Editing a minibinder against a putative gamma-glutamylcyclotransferase

A helical tyrosine, flanked by a methionine and a glutamate, was the landmark of this site on a putative gamma-glutamylcyclotransferase from a Hydrogenedentes bacterium. Around it lay a largely hydrophobic helical patch and strands carrying charged and polar residues. Every structure and outcome here was computed, with no binding measured in the lab.

Target sequence: MNHLVFAYGTLLISGVQEAVLGRAIPGRPDRLRGYRKTTLQDGTDSFPNLAPEADGRVDGRVIEVTQDELNRIDMYEGDLYARHRVTLESGTEAWVYYS

Starting binder, 94 residues: EELFSYEEIEEILRELFDEHPEEFRKEFDEAWEKYLKKGGDGSIEDHFKFIKKAIRLAFEALRDLLNKNGGKPPTIEEIKKYMRDNVSKIEFRR

The predicted pose of the binder on its target:
Amino acid sequence: MNHLVFAYGTLLISGVQEAVLGRAIPGRPDRLRGYRKTTLQDGTDSFPNLAPEADGRVDGRVIEVTQDELNRIDMYEGDLYARHRVTLESGTEAWVYYS
Amino acid sequence: EELFSYEEIEEILRELFDEHPEEFRKEFDEAWEKYLKKGGDGSIEDHFKFIKKAIRLAFEALRDLLNKNGGKPPTIEEIKKYMRDNVSKIEFRR
């Protein structure tokens, strides 16, 4: 019942993982093709985001989480992002958060 | 801003947090306590939203200080001071 999440933004920070998940999860490097990093504006704040781009590549890390941990990531990412299913360059299927 | 891309600033920030985890944890804890005194509700959801905005503030501190310093990396104390001077700007949607 574990899930794979592709992290490309602030969830990569070990201190964030500790605060949100209760533990650090280094994960393993991977890449998402067909997207590029962008920013999402929320008022005067901007946050990491993704947009489709045919030649795009986003480096990140895959972390393996429990269902409870996935629910916490949902809370952390909030209403601005949705969870999407992707197949990474390695062939790994994972969740990724973007608007 | 033009001295470094958004991705370069994110990478530098992540390295700083990972190299100085206790110092940033202390800074975030102090800012969280101030937020609660201003009427924050203290729920887990509110705390996570606070963390997200606090990291954005740290990103802005790093970006602004890099530009001000001509690309010379700021010290941890410079980042912490910037964050303390601006922590009152952290707001949540309600």

The binder faced the target with helices 1 and 3. Each round edited the best design so far, called the parent, and was compared with it.

Round 1. E7T shortened a helix 1 glutamate that rested against target K37. The edit was predicted to be harmless. Threonine still touched K37, so the negative charge had probably added little. The parent stayed.

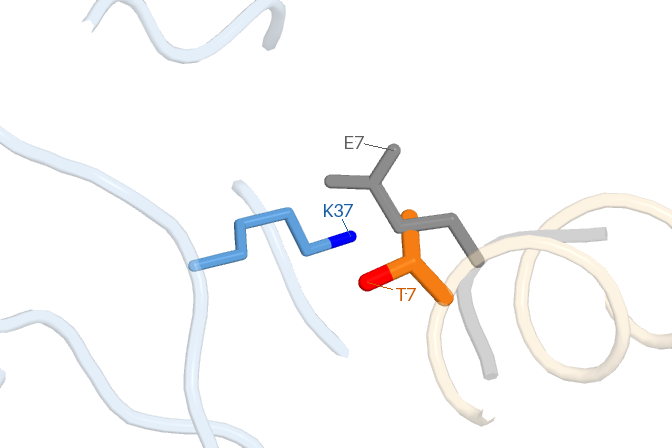
E7T beside target K37, with the old side chain in gray, the new one in orange and the target in blue. Throughout, dashed lines are the polar contacts of just the one model drawn; the text counts only contacts that most of the models share.

Round 2. K52E reversed the charge of a helix 3 lysine that lay against target F47 and Y76 and hydrogen-bonded to the backbone of target E77. The modelled interaction got much weaker, and the edit was dropped. The binder could no longer be placed reliably. Lysine offers a long hydrocarbon stem for aromatic rings and a positive tip, whereas glutamate is shorter and would probably be repelled by E77.

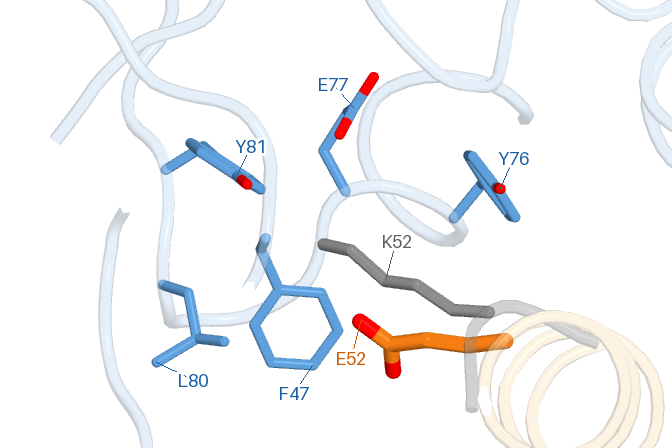
K52E with target F47, Y76, E77, L80 and Y81.

Round 3. R56M and E60Y came together on helix 3. R56 had touched target D45 and S46, hydrogen-bonding to the serine's side chain and backbone, while E60 sat near the like charge of D45. The predicted interaction was essentially unchanged, so neither was kept. M56 leaned on target F47, and Y60 hydrogen-bonded to the S46 backbone. Gains may have offset losses, though the pair could not show that.

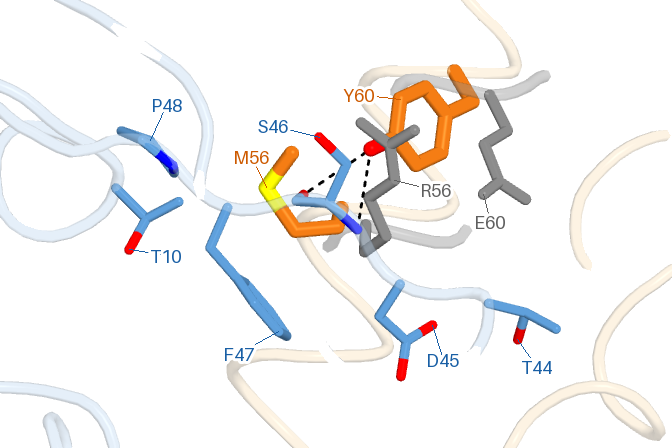
R56M and E60Y with target T10, T44, D45, S46, F47 and P48.

Round 4. F48Y and I55L altered the hydrophobic face of helix 3, where F48 met target V20, R72, M75 and Y76, and I55 met target T10 and V16. Together they were predicted to be harmless, and the parent stood. Y48 kept its neighbours except R72, L55 matched the isoleucine's contacts, and binder K52 lost its backbone hydrogen bond. Similar size probably preserved the fit.

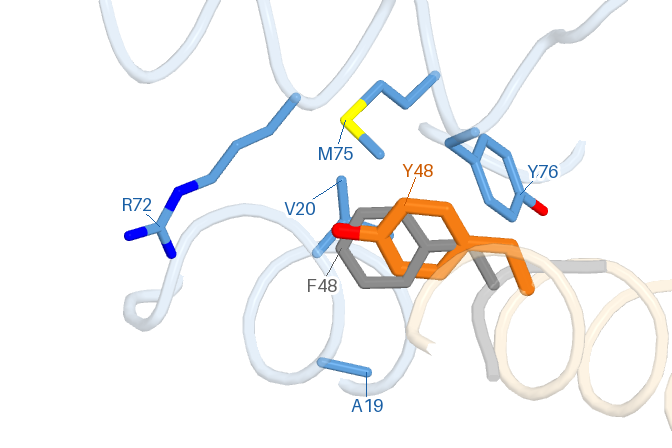
F48Y with target A19, V20, R72, M75 and Y76.

Round 5. Y6N and F48E replaced the helix 1 tyrosine that touched target T39 and the phenylalanine on the target's helical patch. This time the modelled interaction weakened, and both were discarded. N6 only grazed T39, while E48 lay against target V20, M75 and Y76. Binder I51 reached Y76, and binder K52 again lost its hydrogen bond. A charge on a greasy surface was a plausible cost, but so was losing the tyrosine ring.

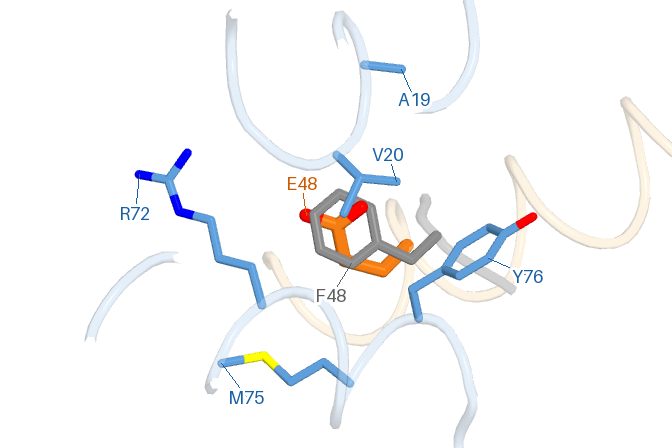
F48E with target A19, V20, R72, M75 and Y76.

Round 6. F17L and D18L changed adjacent helix 1 residues. F17 had rested on target I13, and D18 had hydrogen-bonded to the side chain and backbone of target S14. The pair was predicted to be harmful and was not kept. L17 still met I13, but L18 merely brushed target L12, I13 and S14, and binder R14 lost touch with I13. Leucine's side chain cannot hydrogen-bond, which may explain the decline, although the smaller residue at 17 could have shared the blame.

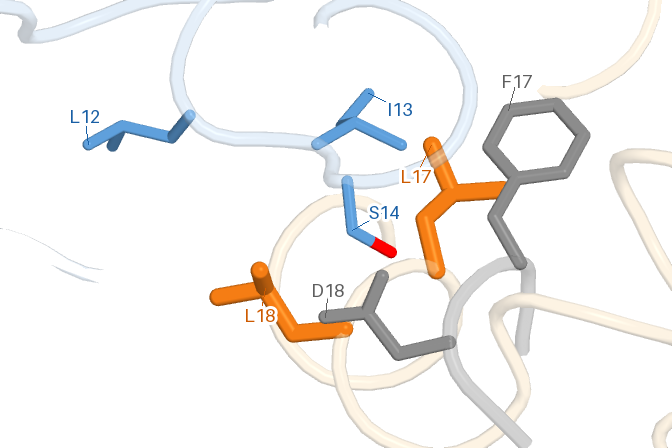
D18L and F17L with target L12, I13 and S14.

Round 7. K52V put a short, branched residue in place of the lysine beside target F47, Y76 and E77. A large loss in predicted binding followed, leaving the parent in place. No dependable binding pose emerged. Since valine is neutral, repulsion alone could not account for both replacements at this position. The lysine's reach, positive charge or both seemed to matter.

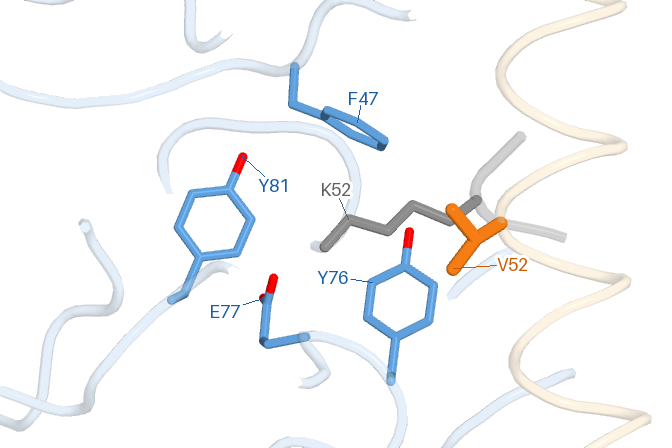
K52V with target F47, Y76, E77 and Y81.

Round 8. R56L, made alone, removed the arginine that touched target D45 and hydrogen-bonded to target S46. It was predicted to be harmless and was not adopted. Leucine settled against target D45 and F47 without those hydrogen bonds. As with methionine, nonpolar contact appeared to be an adequate substitute.

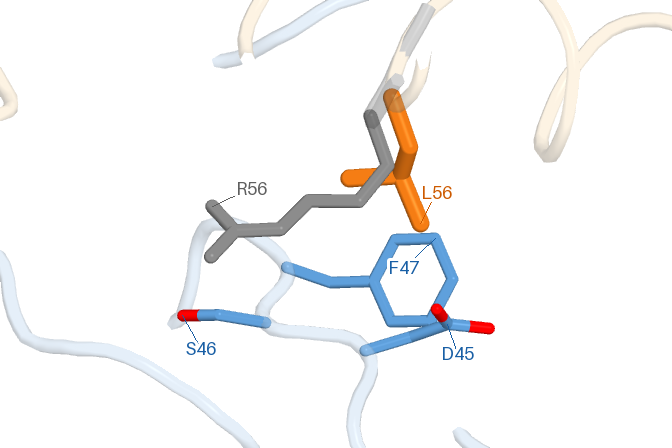
R56L with target D45, S46 and F47.

Round 9. F48A cut the ring that met target V20, R72, M75 and Y76 down to a methyl group. The modelled interaction got stronger, and this design became the parent. A48 touched only M75 and Y76, but binder I44 now reached R72, and binder I51 reached V20 and Y76. Removing bulk may have let helix 3 seat better. Binder K52 lost its backbone hydrogen bond here too, so that bond was apparently dispensable.

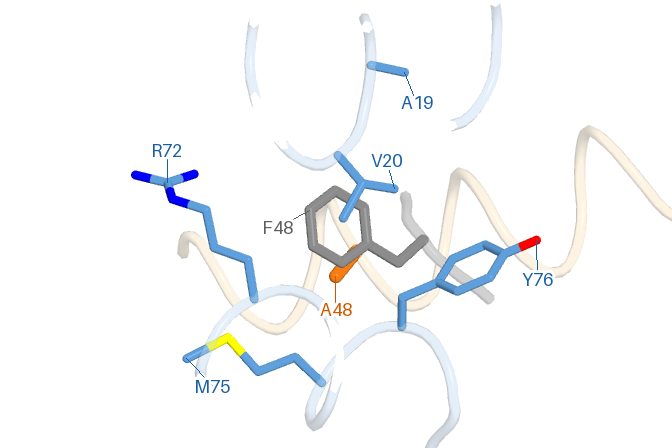
F48A with target A19, V20, R72, M75 and Y76.

Round 10. I55F enlarged a helix 3 residue that, in the new parent, touched target I13 and V16. The edit was predicted to be severely harmful and was dropped. The model found no convincing placement for the binder. Leucine had been tolerated here in an earlier parent, which suggested room for a branched aliphatic chain but not a rigid ring.

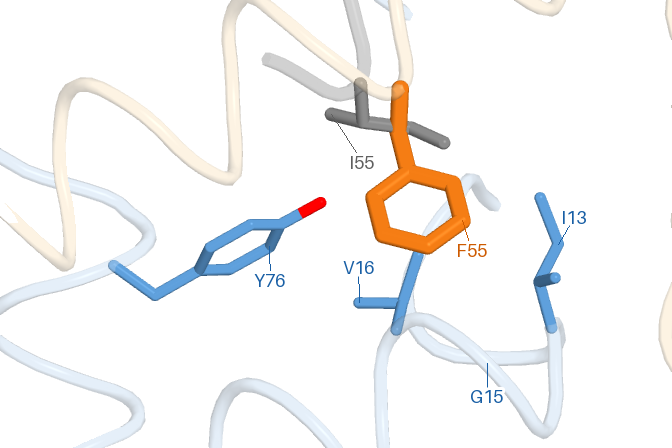
I55F with target I13, G15, V16 and Y76.

Round 11. L16A trimmed a helix 1 residue with no consistent target contact, and A48L enlarged the alanine against target M75 and Y76. The modelled interaction got weaker, so the parent was retained. L48 reached target V20 and R72, as phenylalanine had. Meanwhile binder I44 lost R72, binder E45 lost M75 and binder I51 lost V20. This fitted the idea that bulk at 48 held its neighbours away, though L16A may also have contributed.

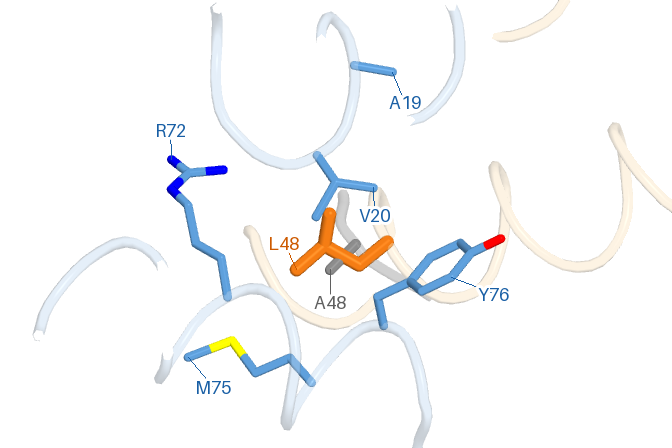
A48L with target A19, V20, R72, M75 and Y76.

Round 12. E1S changed the binder's N-terminal loop residue, which had no lasting contact with the target. It was predicted to be helpful and was carried forward. The serine made no lasting contact either, so the interface did not explain the gain.

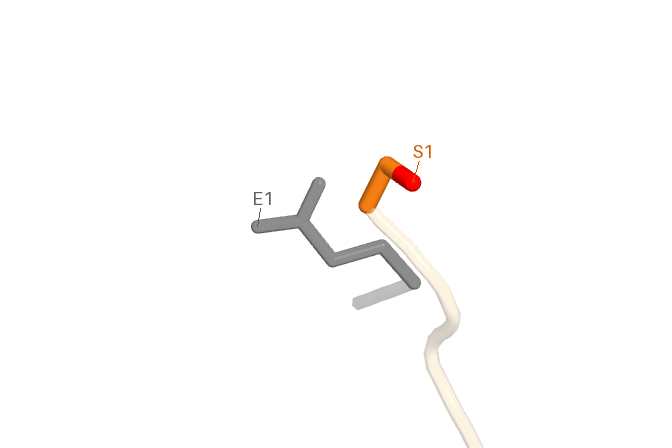
E1S, with no target residue close enough to draw.

Round 13. I44L moved the branch point of a helix 3 side chain lying against target R72 and M75. The modelled interaction came out weaker, and isoleucine stayed. Leucine touched the same residues, and binder R25 even gained a salt bridge to target E18. Side-chain shape may have mattered, but the contacts gave no clear reason.

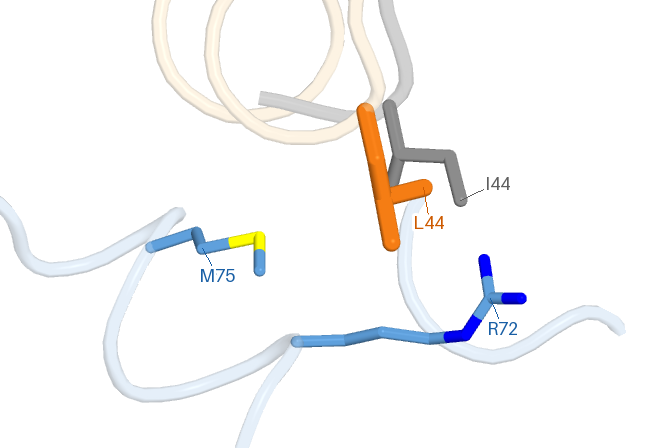
I44L with target R72 and M75.

Round 14. I51V and A54F were combined on helix 3. I51 had touched target A19, V20 and Y76, while A54 had no regular target partner. The modelled interaction got much stronger, and both edits entered the parent. V51 kept the isoleucine's contacts, and F54 stayed off the target. Binder L13 and I55 lost contact with target I13, and binder R14 came near the like charge of target K37, none of which explained the gain. Valine may have fitted more snugly, or phenylalanine may have braced the binder's own fold, but neither was tested alone.

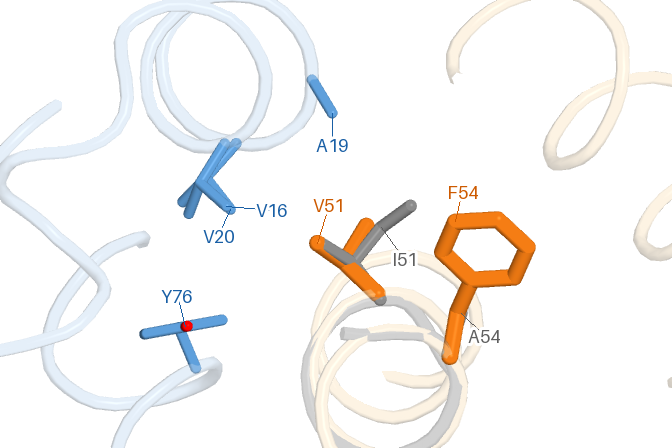
I51V and A54F with target V16, A19, V20 and Y76.

Round 15. I44V shortened the isoleucine, which by now touched only target R72. The predicted interaction held level, and the parent was unchanged. Valine touched target M75 instead. Unlike leucine, it shares isoleucine's branching next to the backbone, which may be the shape this position preferred.

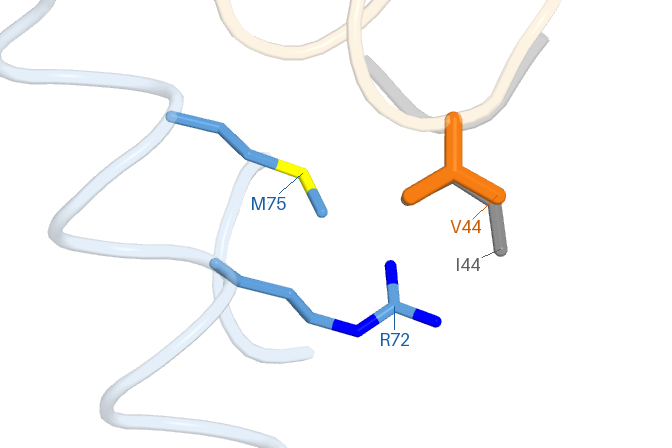
I44V with target R72 and M75.

Round 16. L16I swapped isomers at the helix 1 position with no steady target partner. The model rated it harmless, and it was not kept. I16 also stayed off the target. Binder R14 traded proximity to target K37 for target R61, binder I55 regained target I13, and binder I44 and H47 lost target R72 and A19, respectively. These shifts apparently amounted to little.

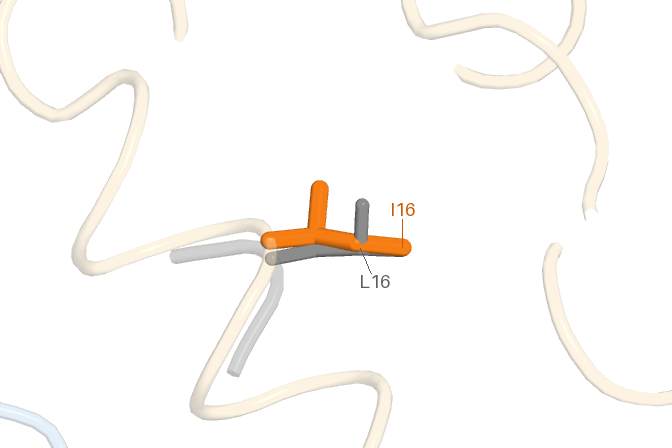
L16I, with no target residue near enough to show.

Round 17. T75S removed a methyl group from a binder loop residue that made no sustained target contact. Predicted binding stayed about the same, as did the parent. Serine likewise had no target partner, which probably explained the indifference.

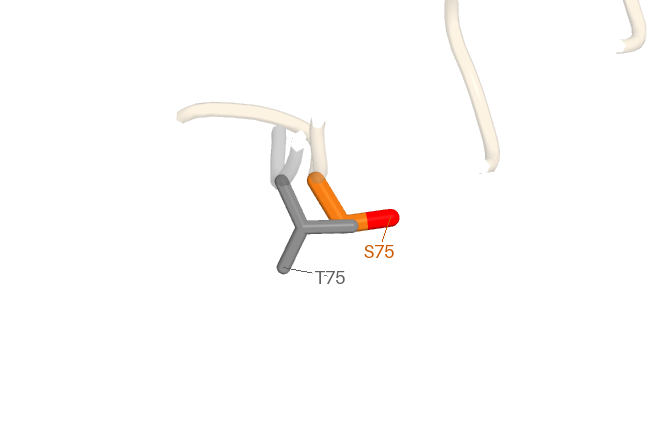
T75S, with no target residue within drawing range.

The best design came from round 14 and carried E1S, F48A, I51V and A54F. Its modelled interaction was much stronger than the starting design's, and its interface was confidently predicted.

Final sequence: SELFSYEEIEEILRELFDEHPEEFRKEFDEAWEKYLKKGGDGSIEDHAKFVKKFIRLAFEALRDLLNKNGGKPPTIEEIKKYMRDNVSKIEFRR

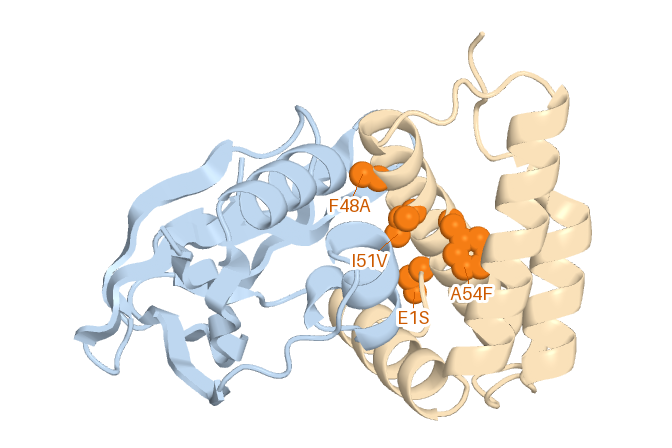
The final complex, with the target in pale blue, the binder in pale orange and side chains that differ from the start as orange spheres.

The predictions favored a binder whose helix 3 laid compact nonpolar side chains on the target's helical patch. That meant alanine at 48 against target M75 and Y76, isoleucine or valine at 44 near target R72 and M75, and an aliphatic residue at 55 on target T10 and V16. Valine at 51, against target A19, V20 and Y76, was favored as a pair with phenylalanine at 54. Lysine at 52 looked essential, and in the final model it lay on target Y76 and formed a salt bridge with target E77.

Binder positions 7 and 56 were more forgiving, while serine at 1 helped for no evident reason. On helix 1, the predictions supported keeping Y6, F17 and D18, though these were changed only in paired edits. They argued most strongly against glutamate or valine at 52 and phenylalanine at 55, and also against leucine at 44 and bulk at 48.